A minibinder for salmonid LYR motif-containing protein 4B

A methionine surrounded by basic side chains marks the helical face of LYR motif-containing protein 4B, from Salmonidae, that was the target for this 64-residue minibinder. Every structure and every change in binding described here was computed, and none was measured.

The target sequence: MAACTAQVLSLYRKLMKESNKFPSYNYRTYALRRVQDAFRANRSVEDPKMVEQLLNQGRDNLDMIRRQVAIGKMYPTQKTIVEG

The starting binder: MDSLKDLFDAIVEEYAGSDDTRVKEALAAFEEVMNSPEGDNPEVRDKALQELFDAIDYAEEQAA

Co-folded model of the target and the binder:
């Protein structure tokens, strides 16, 4: 039970660090807000099965953010797809 | 609209017992910033947060 908090925190820390790599201030701020909203929405979840699902979703989001950071570096003035 | 505060508080709580000197110092500095008017300045907050995240990453690498 306590272990799921550490895994969740580690994942959100990585999401925040990746989001902070966006060169555009507006896009970076939007991505960081998405990470915090996901953390807050799932903070009260204690069911281990639901926690595992949230971890899987977070890992997918991390991969998506990494791809969008690469795209954003190519098109810094153009809004990229964040919700994909 | 202090959404990020919940995440920061959870991180502080998780690492409050760390024996790593870098983590302890960065954690104390971050808490001091967040409890002060300087924490309203995003540049000051982000610097303290970056140092905390770097210390945590370093400590996790040591636990490999």
């Amino acid at each position: 039970m306590a272990a799921c908090t550490a895994q969740v925190l580690s994942l959100y820390r990585k999401l925040m660090k990746e989001s902070n790599k966006f060169p555009s201030y507006n896009y970076r701020t939007y991505a960081l807000r998405r990470v915090q909203d996901a953390f807050r929405a799932n903070r009260s979840v204690e069911d281990p099965k639901m926690v595992e699902q949230l971890l899987n979703q977070g890992r997918d989001n991390l991969d998506m953010i990494r791809r969008q950071v690469a795209i954003g570096k190519m098109y810094p003035t153009q809004k990229t797809i964040v919700e994909g | 609209m202090d959404s990020l505060k919940d995440l920061f508080d959870a991180i502080v709580e998780e690492y409050a017992g760390s024996d790593d000197t870098r983590v302890k110092e960065a954690l104390a500095a971050f808490e001091e910033v967040m409890n002060s008017p300087e924490g309203d300045n995003p540049e000051v907050r982000d610097k303290a947060l970056q140092e905390l995240f770097d210390a945590i990453d370093y400590a996790e690498e040591q636990a490999a």

In the starting model, binder residues L7 and F8 of helix 1 and F53 of helix 3 converged on that methionine, target M16. Beside them, the binder's D54, D57 and E60 formed an acidic patch against target R13 and K17. Each round mutated the incumbent, the best binder up to that point.

The first round made L52V in helix 3, where the leucine had no lasting contact with the target. Computed binding went up, and V52 was kept. The valine also stayed off the target, but binder D2 now engaged target R40. Any effect was presumably indirect, perhaps through the packing of the binder's helices.

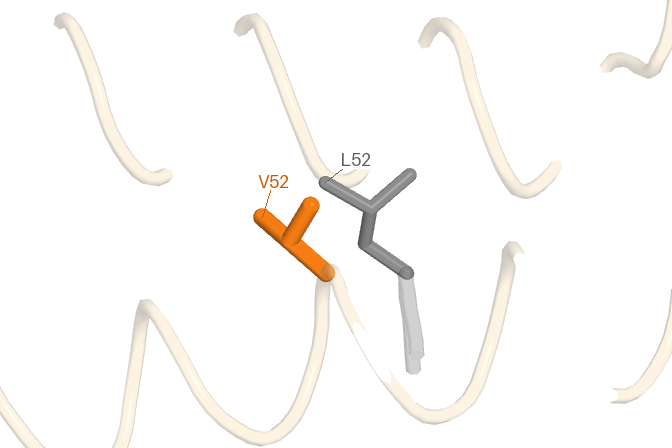
L52V, with the old side chain gray and the new one orange; target residues, blue in other close-ups, are too distant to be drawn. These views use one predicted model apiece and draw its polar contacts as dashes; the text follows the consensus of the predictions, so the two can differ.

Round two combined L4H, D6V and D57Y. L4 had rested on target Q36, D6 had paired with target R40 and R43, and D57 with target R13 and K17. The variant was a far poorer predicted binder and was dropped. It could not be placed reliably on the target. Removing acids from a basic interface was a plausible cause, though the mutations were not separated.

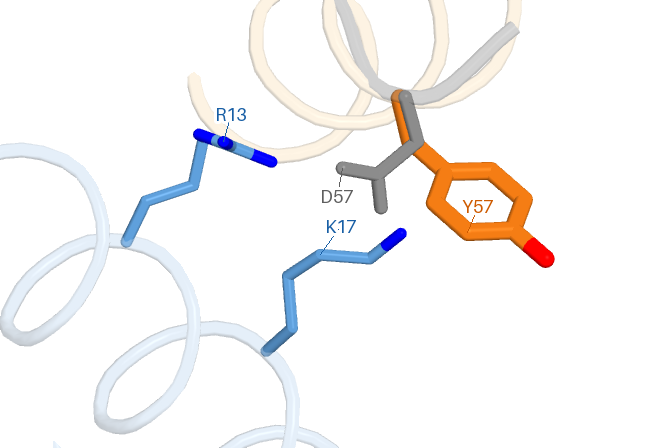
D57Y beside target R13 and K17, with the variant laid onto the earlier pose.

Next came S3P, at the start of helix 1, where the serine touched target Q36 and hydrogen-bonded to target D37. The mutation was predicted to be tolerated, with no real gain, so the incumbent stayed. Proline lay against target Q36 and R40, while binder D2 lost its salt bridge to R40, apparently an even trade.

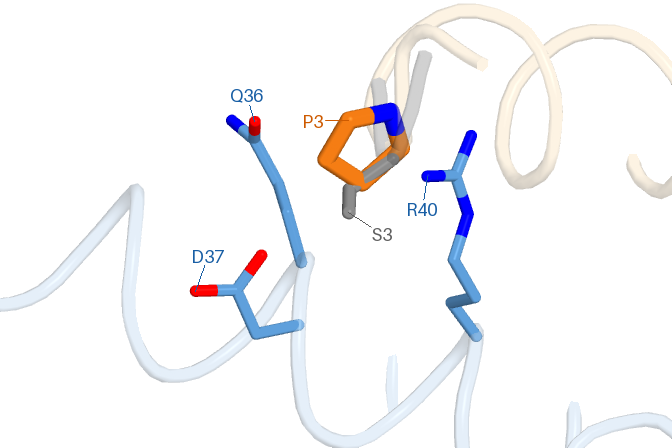
S3P with target Q36, D37 and R40.

Round four joined S3P to D6E and Q50L. Besides its salt bridges, D6 had touched target F39, while Q50 had met target N20 and the backbone of target M16. The set was predicted to be advantageous and became the incumbent. P3 sat as before, E6 lay along target R40 and paired with R43, and L50 covered target M16, K17 and N20. Extra nonpolar burial around the methionine may have helped, but although S3P alone had been neutral, no single mutation could be credited.

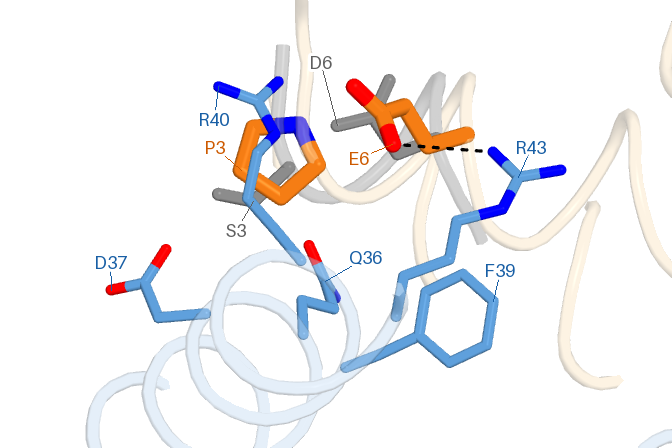
D6E and S3P with target Q36, D37, F39, R40 and R43.

M1S then changed the binder's first residue, whose backbone hydrogen-bonded to target R40. This gave a better predicted binder and was carried forward. Serine made the same backbone bond, so the contacts did not explain the gain.

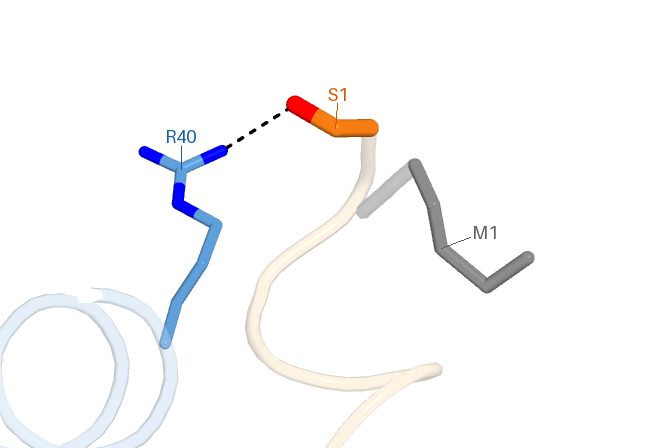
M1S beside target R40.

In round six, E43N replaced a helix 3 glutamate that leaned on target Y25 and hydrogen-bonded to it. Computed binding was essentially unchanged, and E43 remained. Asparagine kept both interactions, suggesting that this contact did not need a charge.

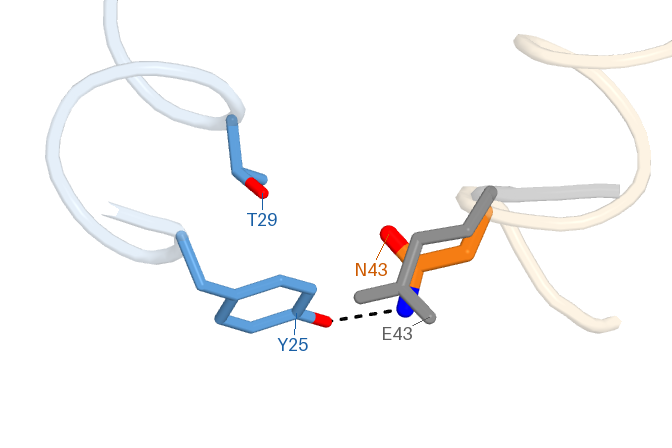
E43N with target Y25 and T29.

Round seven made D57Y alone, replacing the aspartate that bridged target R13 and K17. Computed binding fell steeply, and the incumbent stood. Again no dependable pose emerged. Tyrosine probably left the basic pair short of a counter-charge while adding bulk, and this mutation could by itself have accounted for round two.

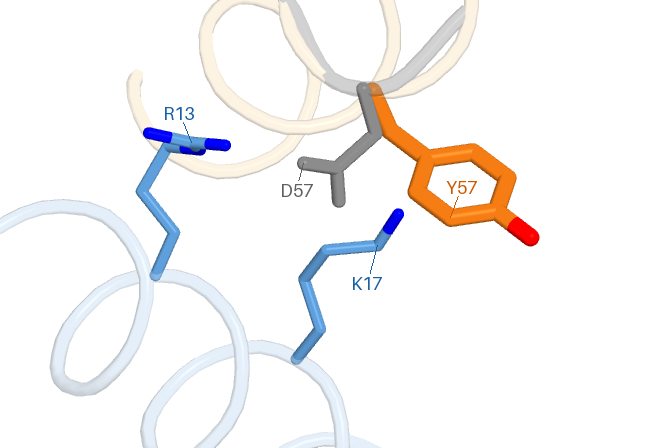
D57Y alone, laid onto the earlier pose, with target R13 and K17.

I11F altered a helix 1 residue lying against target L9 and R13. It was predicted to be advantageous, and F11 entered the incumbent. The ring kept the same partners, and binder L7 regained a contact with target M16 lost in round four, although binder Y15 gave up its hydrogen bond to target R13. A broad, flat side chain likely covered the leucine and the arginine's stem more fully.

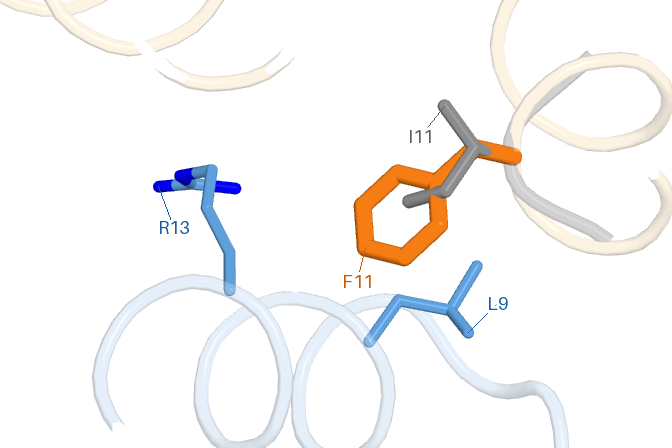
I11F with target L9 and R13.

Round nine paired D2S with G17T, at loop positions that had no persistent target contact in the incumbent. Computed binding rose, and both were retained. S2 only grazed target R40 and T17 stayed clear of the target, but binder E6 gained a salt bridge to R40. Removing a neighbouring acid may have freed that arginine for E6, though a contribution from T17 could not be excluded.

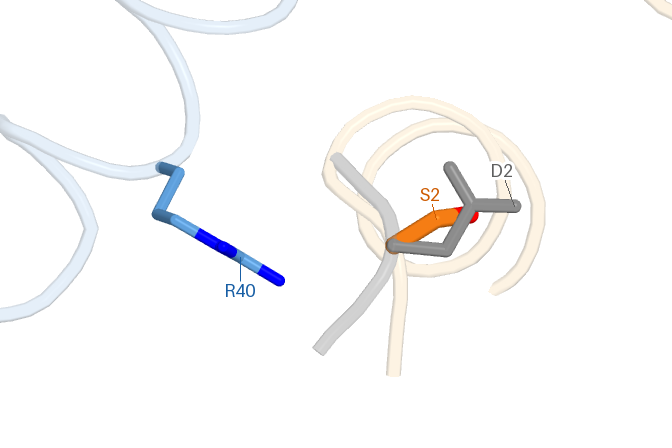
D2S near target R40.

S1Q, E6W and F11H came together in round ten. The S1 backbone had bonded to target R40, E6 had paired with target R40 and R43, and F11 had covered target L9 and R13. The combination was predicted to be severely damaging and was discarded. The binder shifted, with Q1 off the target, W6 against target Q36, F39 and R40, and H11 touching target L9 and hydrogen-bonding to R13. The lost salt bridges and the more polar ring were both plausible causes.

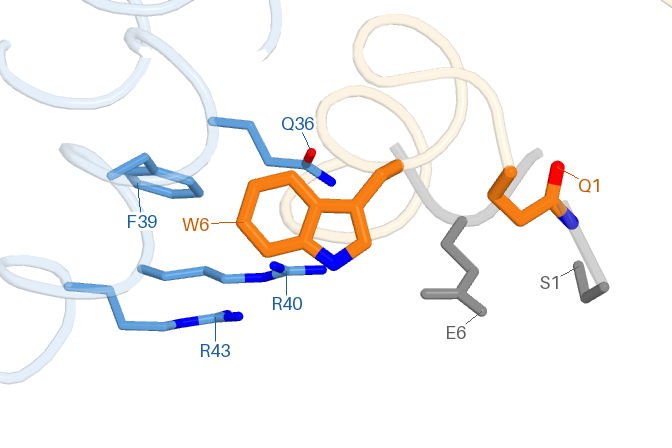
E6W and S1Q with target Q36, F39, R40 and R43, the old binder laid onto the new pose.

Round eleven made F11I, E14H and I56V, where F11 had shared target L9 with E14 and target R13 with I56. The result was a much poorer predicted binder, and none was kept. I11 now met target Y12, H14 touched target A6 and L9, and V56 stayed on target R13, while binder S1 and E6 lost their polar bonds to target R40. Smaller side chains around R13 may have loosened the fit, but the blame could not be apportioned.

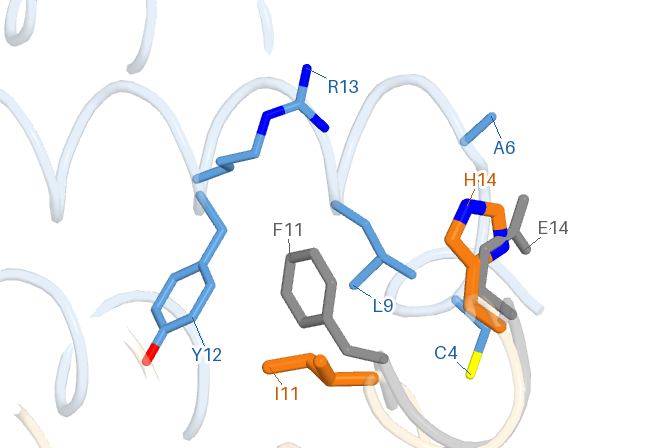
E14H and F11I with target C4, A6, L9, Y12 and R13.

L4E put an acid in place of the leucine resting on target Q36. Computed binding went down sharply, so L4 stayed. The glutamate still touched Q36 and even paired with target R33, while binder E6 lost its bridge to target R40. The new ion pair apparently did not repay that loss and the cost of putting a charge at a packed position.

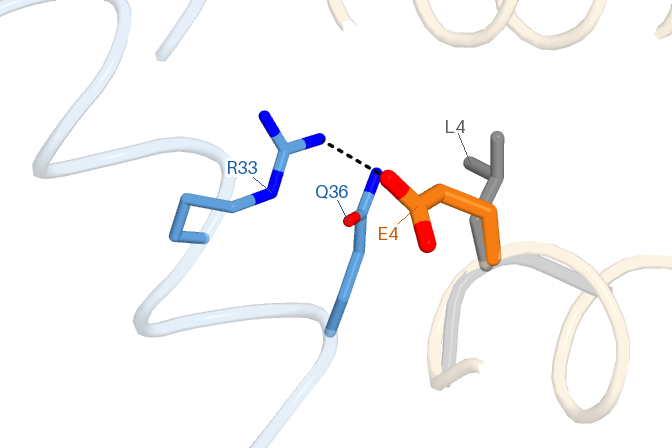
L4E with target R33 and Q36.

In round thirteen, F11M exchanged the ring over target L9 and R13 for a flexible chain. This was predicted to be strongly damaging and was not adopted. Methionine reached the same residues and binder Y15 returned to target R13, but binder D46 lost a salt bridge to target R33. Hydrophobic character alone seemed no substitute for the ring's shape.

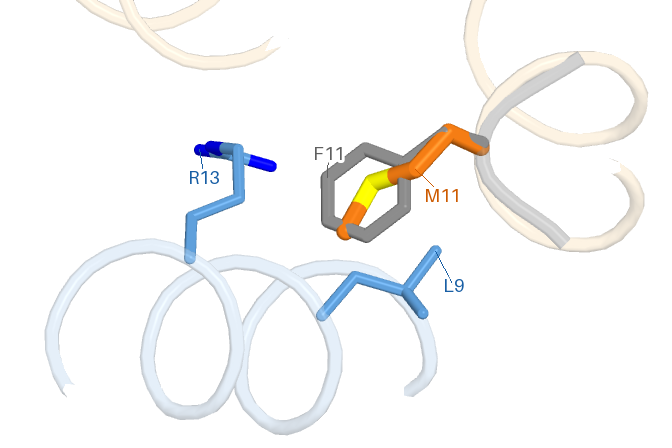
F11M with target L9 and R13.

P3R replaced the proline lying against target Q36 and R40. It made a poorer predicted binder, and the incumbent held. The new arginine paired with target D37 but also came close to target R33 and R40, where repulsion probably outweighed the salt bridge.

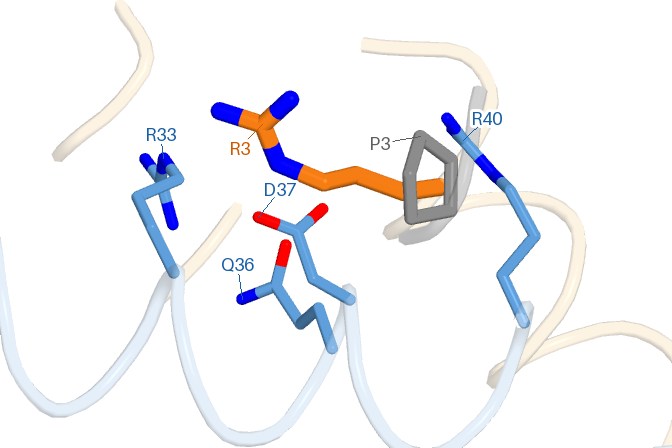
P3R among target R33, Q36, D37 and R40.

Round fifteen made P3I at the same position beside target Q36 and R40. Computed binding dropped a long way, and proline was retained. Isoleucine kept both neighbours, yet binder S1, L7 and D46 lost their holds on target R40, M16 and R33, respectively. Serine and proline both suit the start of a helix, and a bulky branched residue may have disturbed how this end was seated.

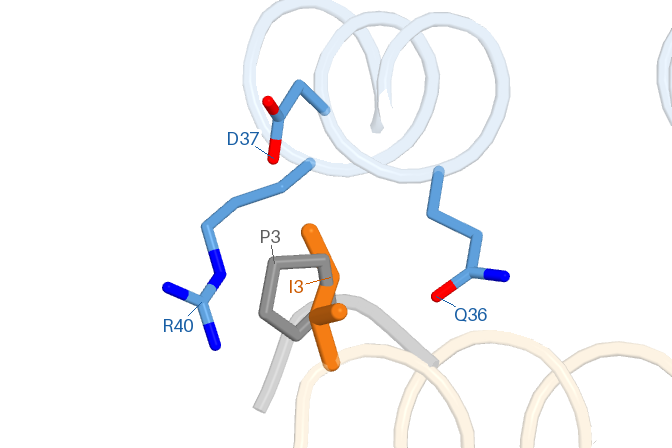
P3I with target Q36, D37 and R40.

F11I, on its own, restored the starting residue at the position facing target L9 and R13. The reversion was predicted to be highly damaging and was rejected. Isoleucine touched both, and binder Y15 again bonded to R13, but binder L7 came off target M16. This mirrored round eight and suggested that the ring helped seat helix 1.

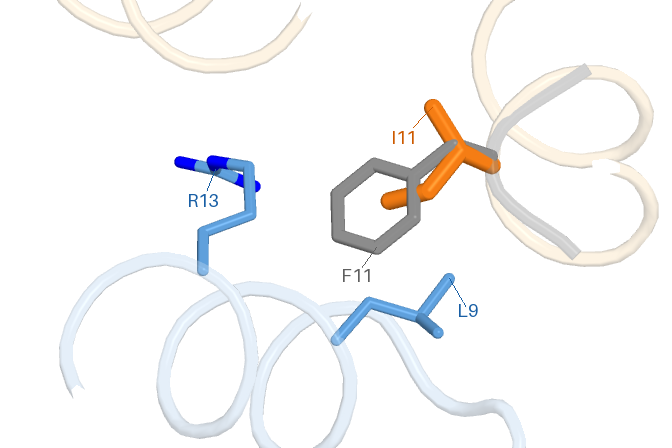
F11I with target L9 and R13.

L49F enlarged a helix 3 leucine that only brushed target M16. Computed binding went down, and L49 stayed. The phenylalanine did settle on the methionine, but binder L50 lost its contact there, and binder D46 let go of target R33 and Q36. The ring probably crowded a space already well filled.

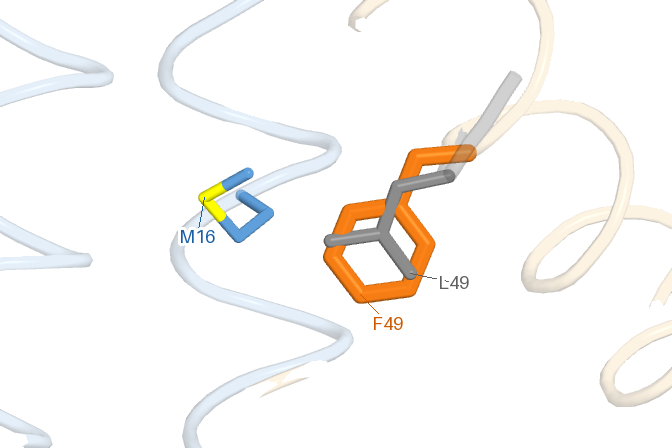
L49F beside target M16.

The best design overall was the incumbent from round nine, a far better predicted binder than the start, with a confidently modelled interface. It carried M1S, D2S, S3P, D6E, I11F, G17T, Q50L and L52V.

Its sequence: SSPLKELFDAFVEEYATSDDTRVKEALAAFEEVMNSPEGDNPEVRDKALLEVFDAIDYAEEQAA

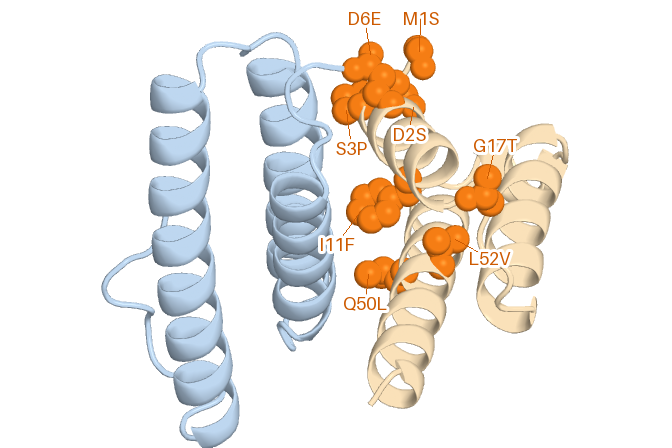
The final complex, with the target pale blue, the binder pale orange and the side chains that differ from the start as orange spheres.

For this target, the predictions favored a nonpolar centre with an acidic rim. In the centre, binder L7, L50 and F53 surrounded target M16, and L4 rested on target Q36. Over target L9 and R13, binder position 11 did much better with phenylalanine than with isoleucine or methionine. On the rim, binder D54, D57 and E60 met target R13 and K17, D46 met target R33, and E6 met target R40 and R43, though of these acids only D57 was mutated alone. Binder position 3 suited proline or serine, and position 43 accepted glutamate or asparagine against target Y25. The predictions disfavored, in the binder, tyrosine in place of D57, an acid at position 4, arginine or isoleucine at position 3, and a larger ring-bearing side chain at position 49, even where the substitution made a new contact of its own.